Scientist: The target is the KH domain of heterogeneous nuclear rnp K-like protein 2 from Vanderwaltozyma polyspora: SVTQRLLLSLKEAAKIIGTKGTKIQKVRDDNNVKIGISERKERCSDRILICTGSIEDVSNAIGDI

The starting antibody Fv, numbered sequentially along each chain, is: VH: EVQLQQSGAELVKPGASVKLSCTASGFTIDYSAIHWVKQRPEQGLEWIGRINPFEGNIRYDPKFQGKATITADTSSNSAYLQVSSLTSEDTAVYYCARLDLALDRIDYWGQGTSVTVSS VL: DIQMTQTTSSLSASLGDRVTISCRASQDIREILNWYQQKPDGTVKLLIYYADKLESGVPSRFSGSGSGTDYSLTISNLEQEDVATYFCQQGDIYPFTFGGGTKLEIK

This is the structural model for those sequences.
């Protein structure tokens, strides 16, 4: 099991999450990964995407994004 | 559709504790943040705190530290608020609400749970 | 903590009117300002987020504006269903804080 972290802008995070979270939920379901986006730090616009799973599953999930 | 269903009204004695529940449907709480808000008629709305089950972190307004305890159970898709050492100041309606992590906005609220502290 | 002030606690208006509700923050909140509607039955709904973005499903007669410390909610063409209390809330810095609310009634 591996964990990958990506730094995202707020605009990028919103795009990945999708309307009502549907897009990121699909990535989660399609790739069998634990994936989410951290809460924004106070006064910082950047967010962290965190993805955990097998190397293959994480690679596929990142590719879907 | 996204819904937050809260437990029923509570009538409790001073000095006791109460545990309120908030069950989500239409989304899983381990990919959201669940916030709790207290409303008293004369005091308006007060943010109590929130839990982010994905990251496993919890934050409280300092004035509720030690008074309120927020937990979550991902297997039941539920969040909980425990209020301890109840006094008349704790008589209020308590709301749970979901925060959209992308836009930093609370977009869905539960129906509220009324807690009455009476001797 | 950031203090949020709604100086008007109660407002009475007629059907079809335009009303504006003000909200002031004690410091710059970078437009991270939300408006909520609470109906008399206690139901709470998000109307406006990030100062001026209309939430999906909310009628376009609701609008928000402002920047820095000064914000407002405008309701055009008032309808009976708009009878409610309106709260502003800042989400820039924890703890999140709310304005005191403005109760709107139709006369």
């Amino acid at each position: 099991s591996v964990t990958q972290r990506l730094l995202l802008s707020l605009k990028e995070a919103a795009k990945i999450i999708g309307t009502k979270g549907t897009k990121i939920q699909k990535v989660r379901d399609d790739n069998n990964v634990k994936i989410g986006i951290s809460e924004r730090k106070e006064r910082c616009s950047d967010r962290i995407l965190i993805c955990t799973g097998s190397i293959e599953d994480v690679s596929n999930a990142i590719g879907d994004i | 559709e996204v819904q937050l269903q809260q437990s029923g009204a509570e009538l409790v004695k001073p000095g006791a504790s109460v545990k309120l529940s908030c069950t989500a449907s239409g989304f899983t709480i381990d990919y959201s943040a669940i916030h709790w808000v207290k409303q008293r008629p004369e005091q308006g709305l007060e943010w109590i705190g929130r839990i982010n089950p994905f990251e496993g972190n919890i934050r409280y307004d300092p004035k509720f530290q030690g008074k309120a305890t927020i937990t979550a159970d991902t297997s039941s898709n539920s969040a909980y608020l425990q209020v301890s050492s109840l006094t008349s100041e704790d008589t209020a309606v308590y709301y749970c609400a979901r925060l959209d992590l992308a836009l930093d906005r609370i977009d869905y609220w539960g129906q509220g749970t009324s807690v009455t502290v009476s001797s | 903590d950031i203090q949020m002030t709604q100086t008007t606690s109660s407002l009475s208006a007629s059907l079809g009117d335009r009303v504006t509700i003000s909200c002031r923050a004690s410091q710059d909140i970078r437009e991270i300002l939300n408006w909520y509607q609470q109906k008399p039955d206690g139901t709470v709904k998000l109307l406006i987020y990030y100062a001026d973005k209309l939430e999906s499903g909310v009628p376009s007669r609701f609008s928000g504006s402002g920047s820095g410390t000064d914000y407002s909610l405008t309701i055009s063409n008032l309808e009976q269903e708009d009878v409610a209390t309106y709260f502003c809330q800042q989400g820039d810095i924890y703890p999140f804080t709310f304005g005191g609310g403005t109760k709107l009634e139709i006369k």

Colleague: Every structure and outcome here is computed, and none comes from a binding measurement.

Scientist: What happens with heavy Y31N, F54Y and R98F, one in each heavy CDR?

Colleague: A predicted loss, so the starting design remains the incumbent. In it, heavy Tyr31 lies against the target's Arg28 and Ile35, heavy Phe54 covers target strand residues Lys34, Ile35, Gly36 and Ile50, and heavy Arg98 makes no lasting contact. The candidate has no reliable pose, and the blame can't be divided.

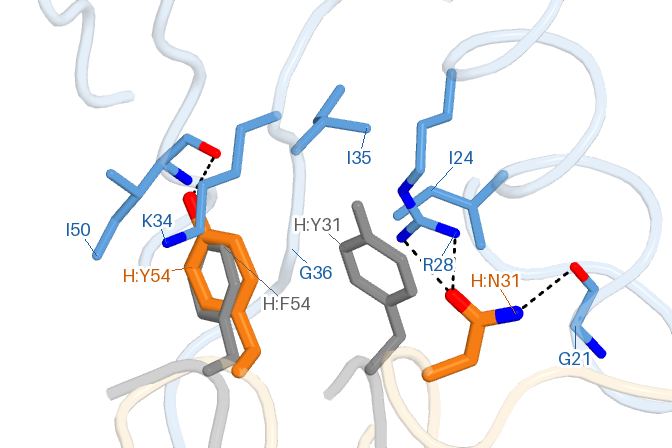
Heavy F54Y and Y31N near target Arg28, Lys34, Ile35, Gly36 and Ile50, with old side chains gray, new ones orange and target residues blue. Throughout, dashed lines are the polar contacts of just the one model drawn; the text goes by what most predictions agree on, which may be fewer bonds.

Scientist: And heavy R105S in CDR-H3, with light D92Q and Y94M in CDR-L3?

Colleague: That is computed to be favorable and becomes the incumbent. Light 92 gives up its salt bridge to target Arg43, and light 94 its hydrogen bonds to target Glu39 and Glu42; both now only graze the surface. Heavy 105 has no steady contact either way, while heavy Asp107 gains a salt bridge to target Lys20. These contacts don't readily explain the gain.

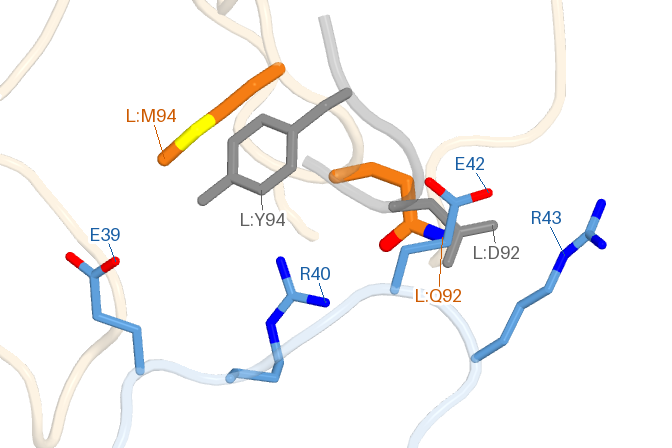
Light D92Q and Y94M beside target Glu39, Arg40, Glu42 and Arg43.

Scientist: What about reverting with light M94Y?

Colleague: The prediction is essentially unchanged, so methionine stays. Tyrosine recovers a hydrogen bond to target Glu39, which methionine only brushes, to no evident benefit.

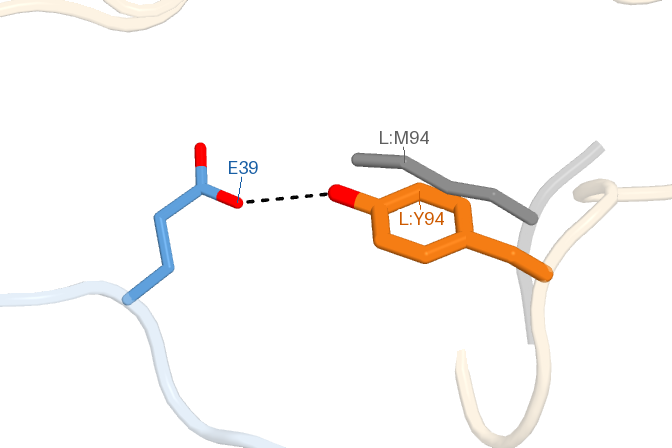
Light M94Y next to target Glu39.

Scientist: How do heavy F54K and Y108A fare with light I93Y?

Colleague: They give a large predicted loss. The model cannot place this candidate confidently. In the incumbent, heavy Phe54 rests on the target's strands, heavy Tyr108 on its Lys20 and light Ile93 on its Glu42. A charged lysine probably suits the largely nonpolar strand patch poorly, though it isn't tested alone.

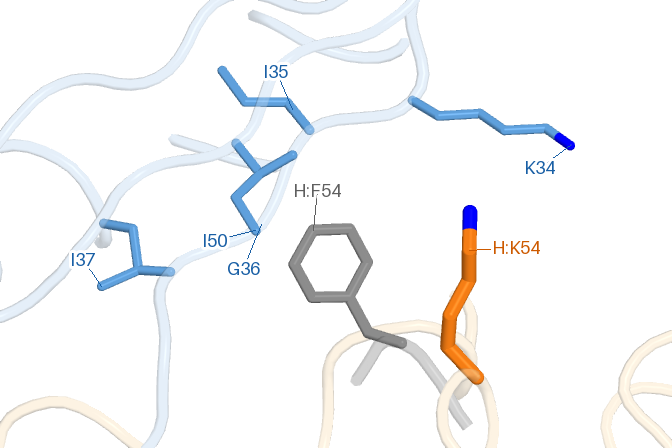
Heavy F54K by target Lys34, Ile35, Gly36, Ile37 and Ile50.

Scientist: Heavy Y31D by itself, in CDR-H1?

Colleague: It is computed to be strongly unfavorable. The tyrosine packs against target Arg28, Lys34 and Ile35, and with aspartate no dependable pose emerges. Despite the positive neighbors, this spot seems to need a broad packing surface more than a negative charge.

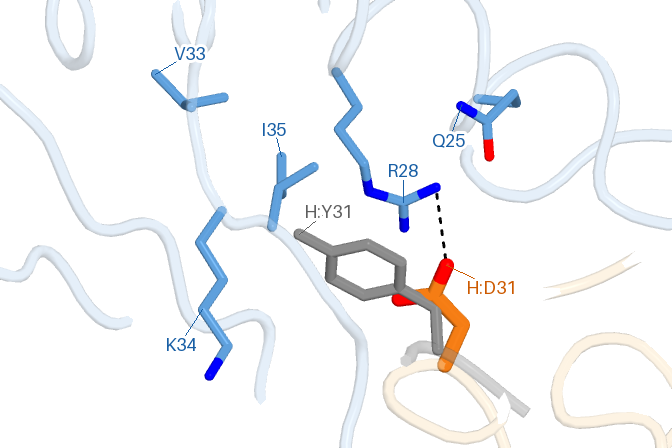
Heavy Y31D among target Gln25, Arg28, Val33, Lys34 and Ile35.

Scientist: Suppose we combine heavy E55R and L101Y with light I32D, in CDR-L1.

Colleague: The predicted loss is large. Heavy Glu55 hydrogen-bonds to the backbone of target Glu39, heavy Leu101 packs on that same residue, and light Ile32 leans on target Arg40. With all three altered around one target loop, the pose is uncertain and no culprit stands out.

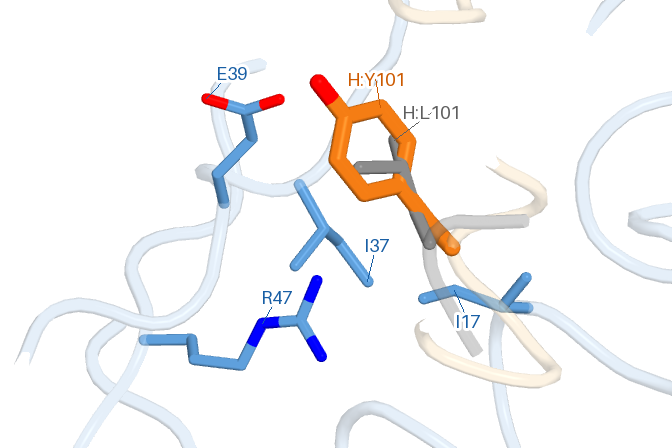
Heavy L101Y, laid onto the incumbent's pose, with target Ile17, Ile37, Glu39 and Arg47.

Scientist: What of heavy P53L and D107V, plus light I93E?

Colleague: A predicted gain, and all three carry forward. Light Glu93 still packs on target Glu42, despite their like charges, and adds a salt bridge to target Arg43. Heavy 53 makes no steady contact before or after, and heavy 107 loses its bridge to target Lys20. Meanwhile heavy Asn52 gains a hydrogen bond to target Glu39, and heavy Phe54 reaches target Ile37. The new bridge may help, but the credit belongs to the set.

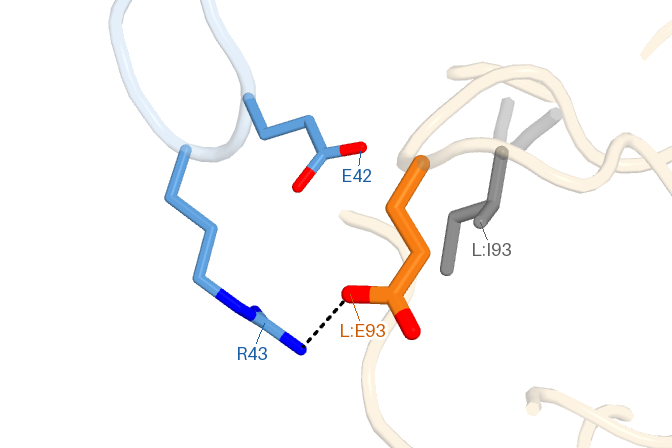
Light I93E beside target Glu42 and Arg43.

Scientist: From there, heavy D30T and L103F with light M94Y?

Colleague: Together they are computed to be unfavorable. Heavy 30 stays out of contact, and light 94 trades a backbone hydrogen bond to target Glu42 for a bond to Glu39. Heavy Phe103 newly reaches the target's helical Leu10 and Ala14, while heavy Phe54 loses target Ile37.

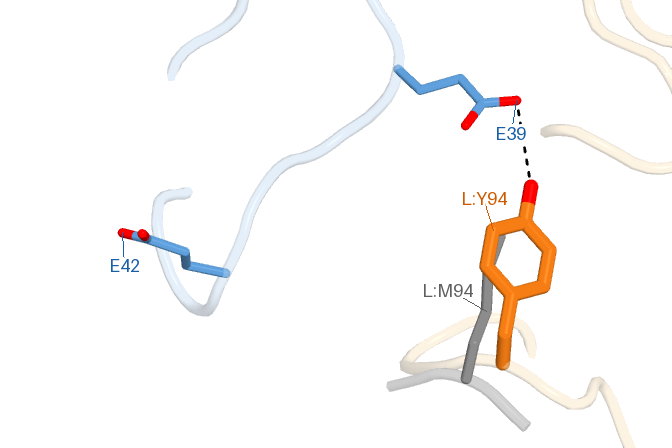
Light M94Y with target Glu39 and Glu42.

Scientist: What does heavy L103F, in CDR-H3, do alone?

Colleague: It too brings a predicted loss, so it could account for the previous result. Where leucine has no steady contact, the ring again meets target Leu10 and Ala14, and again heavy Phe54 leaves target Ile37. Perhaps bulk against the helix shifts the binder off better packing on the strand.

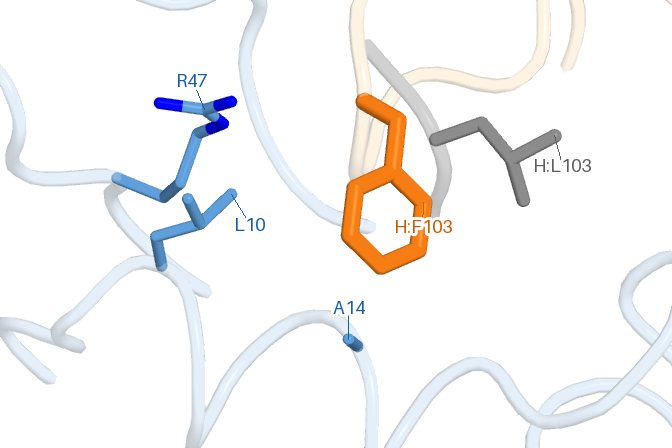
Heavy L103F near target Leu10, Ala14 and Arg47.

Scientist: How about light Q92D, E93D and M94L, all in CDR-L3?

Colleague: The trio is computed to be unfavorable. Light Asp92 gains a salt bridge to target Arg43, but the shorter light Asp93 loses its own, and light Leu94 drops the backbone hydrogen bond to target Glu42. Moving the bridge may not make up for that.

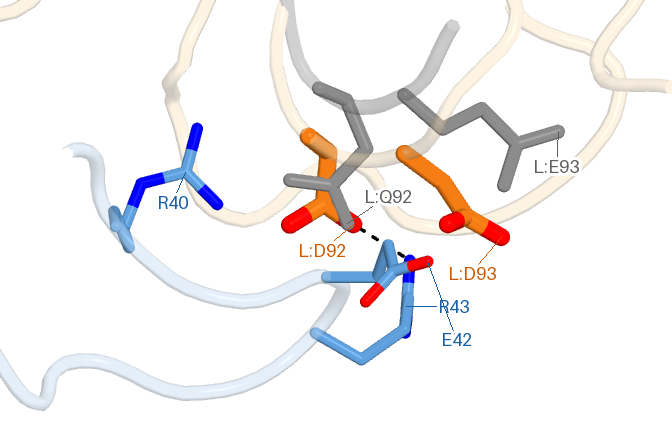
Light Q92D and E93D facing target Arg40, Glu42 and Arg43.

Scientist: And light Q92D with light R30E and heavy N57T?

Colleague: No real change is predicted, and the incumbent stands. Swapping light Arg30 removes a positive charge near target Arg40, but also its packing on target Arg43. Light Asp92 forms a salt bridge to that Arg40 while heavy Asp104 loses one, so the effects may cancel. Heavy 57 stays off the target.

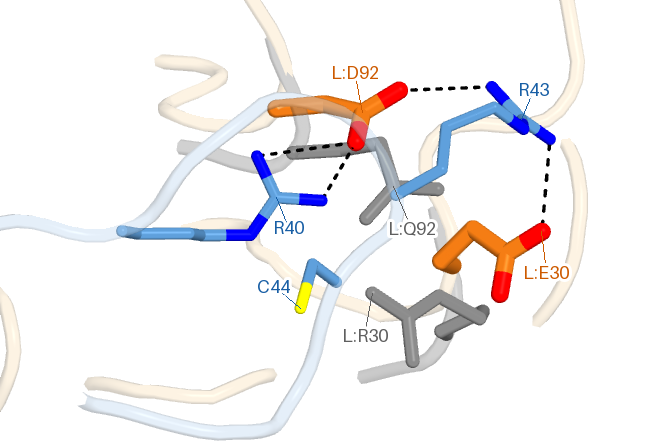
Light Q92D and R30E by target Arg40, Arg43 and Cys44.

Scientist: Does light M94Y alone matter in this incumbent?

Colleague: It is computed to be neutral and isn't kept. Tyrosine preserves the backbone hydrogen bond to target Glu42 and adds a bond to Glu39. Either side chain appears to serve.

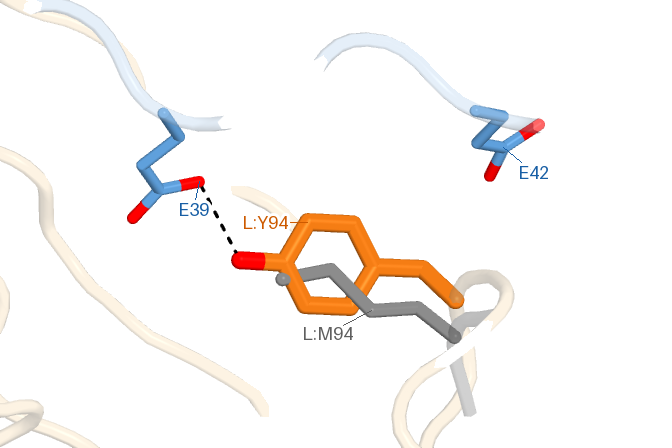
Light M94Y alongside target Glu39 and Glu42.

Scientist: What about heavy F54I, in CDR-H2?

Colleague: A large predicted loss. Phenylalanine spans the target's Lys34 through Ile37 and Ile50, whereas isoleucine yields no trustworthy pose. Being hydrophobic seems insufficient: a flat ring can probably lie over target Gly36, which has no side chain, as a branched group cannot.

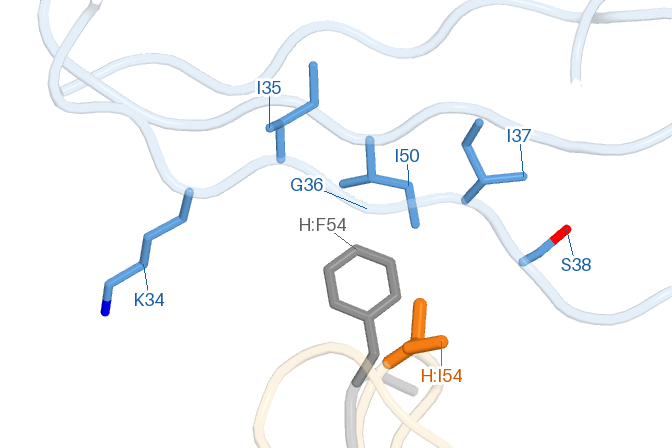
Heavy F54I over target Lys34 through Ser38 and Ile50.

Scientist: And its neighbor, with heavy E55Q?

Colleague: This swap is computed to be favorable, giving a new incumbent. Glutamine keeps the packing on target Ser38 and the hydrogen bond to the backbone of target Glu39. It sheds the negative charge beside that glutamate, so relief of repulsion is the likely reason.

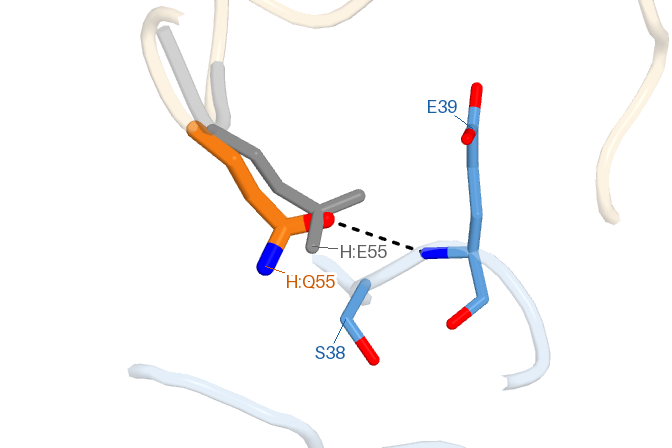
Heavy E55Q next to target Ser38 and Glu39.

Scientist: How do heavy N52K, A102L and Y108D come out?

Colleague: As a large predicted loss. Heavy Lys52 packs on target Glu39 without asparagine's hydrogen bond. Heavy Leu102 adds target Leu10 and Ala13 to alanine's contacts with Ala14 and Ile17, and heavy 108 loses its faint touch on target Lys20. Heavy Phe54 also slips off target Ile37. That echoes heavy L103F, though here no swap is isolated.

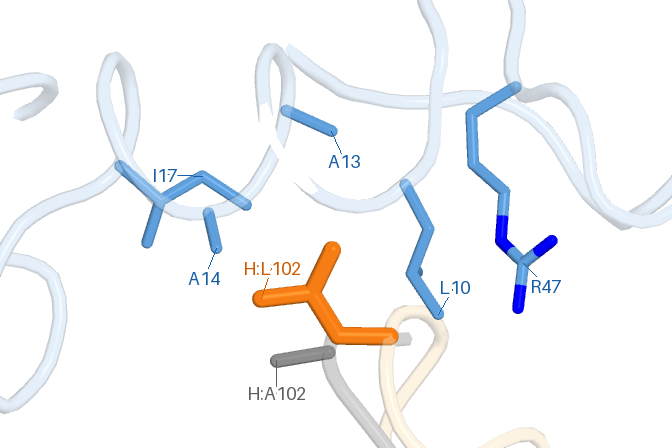
Heavy A102L, with the old binder laid onto the new pose, near target Leu10, Ala13, Ala14, Ile17 and Arg47.

Scientist: And heavy F54L, D104S and Y108N?

Colleague: They are computed to be strongly unfavorable, with no convincing pose. The swaps remove the ring on the target's strands, heavy Asp104's salt bridges to target Arg40 and Arg47, and the tyrosine grazing target Lys20. Either of the first two could plausibly be costly.

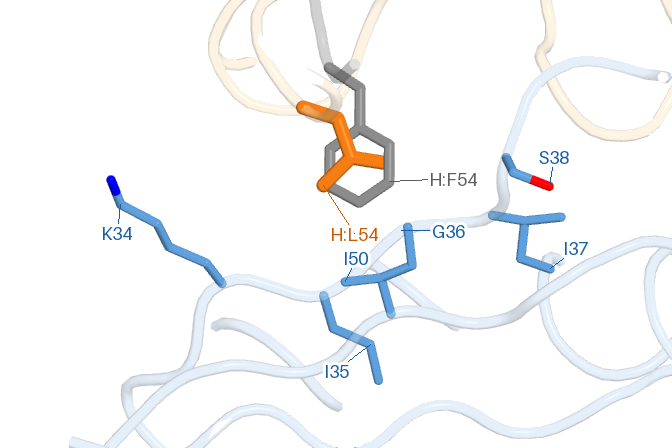
Heavy F54L against target Lys34 through Ser38 and Ile50.

Scientist: Which design is best overall?

Colleague: The one carrying heavy P53L, E55Q, R105S and D107V with light D92Q, I93E and Y94M. It is a large predicted gain over the start, with moderate confidence in the modelled interface: VH: EVQLQQSGAELVKPGASVKLSCTASGFTIDYSAIHWVKQRPEQGLEWIGRINLFQGNIRYDPKFQGKATITADTSSNSAYLQVSSLTSEDTAVYYCARLDLALDSIVYWGQGTSVTVSS VL: DIQMTQTTSSLSASLGDRVTISCRASQDIREILNWYQQKPDGTVKLLIYYADKLESGVPSRFSGSGSGTDYSLTISNLEQEDVATYFCQQGQEMPFTFGGGTKLEIK

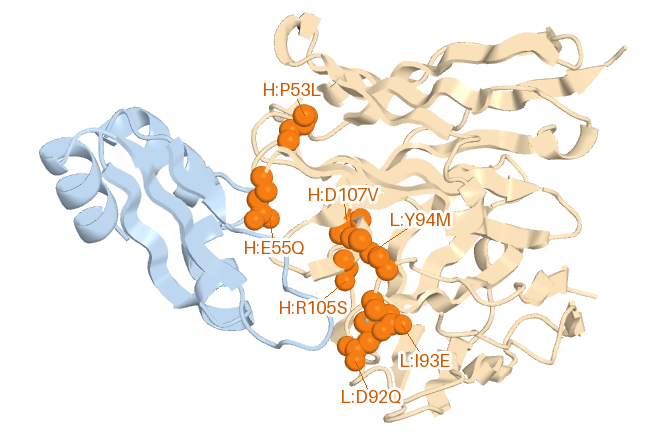
The final complex, with the target pale blue, the binder pale orange and side chains that differ from the start as orange spheres.

Scientist: So what does this target want from a binder?

Colleague: The predictions favor aromatic packing on its strands: tyrosine at heavy 31, and phenylalanine at heavy 54, where every candidate with a replacement loses ground. Beside target Glu39 they favor neutral glutamine over glutamate at heavy 55.

The best model also meets the target's charged loop residues with complementary partners, though these aren't tested singly. Heavy Arg50 and Asn52 hold target Glu39, heavy Arg59 pairs with target Glu42, heavy Asp104 with target Arg40 and Arg47, and light Glu93 with target Arg43. Light 94 accepts methionine or tyrosine.

The predictions argue against aspartate at heavy 31, losing the ring at heavy 54, and extra bulk toward the target's helix at heavy 103 and possibly 102. Added contacts there coincide with lost packing on the strand.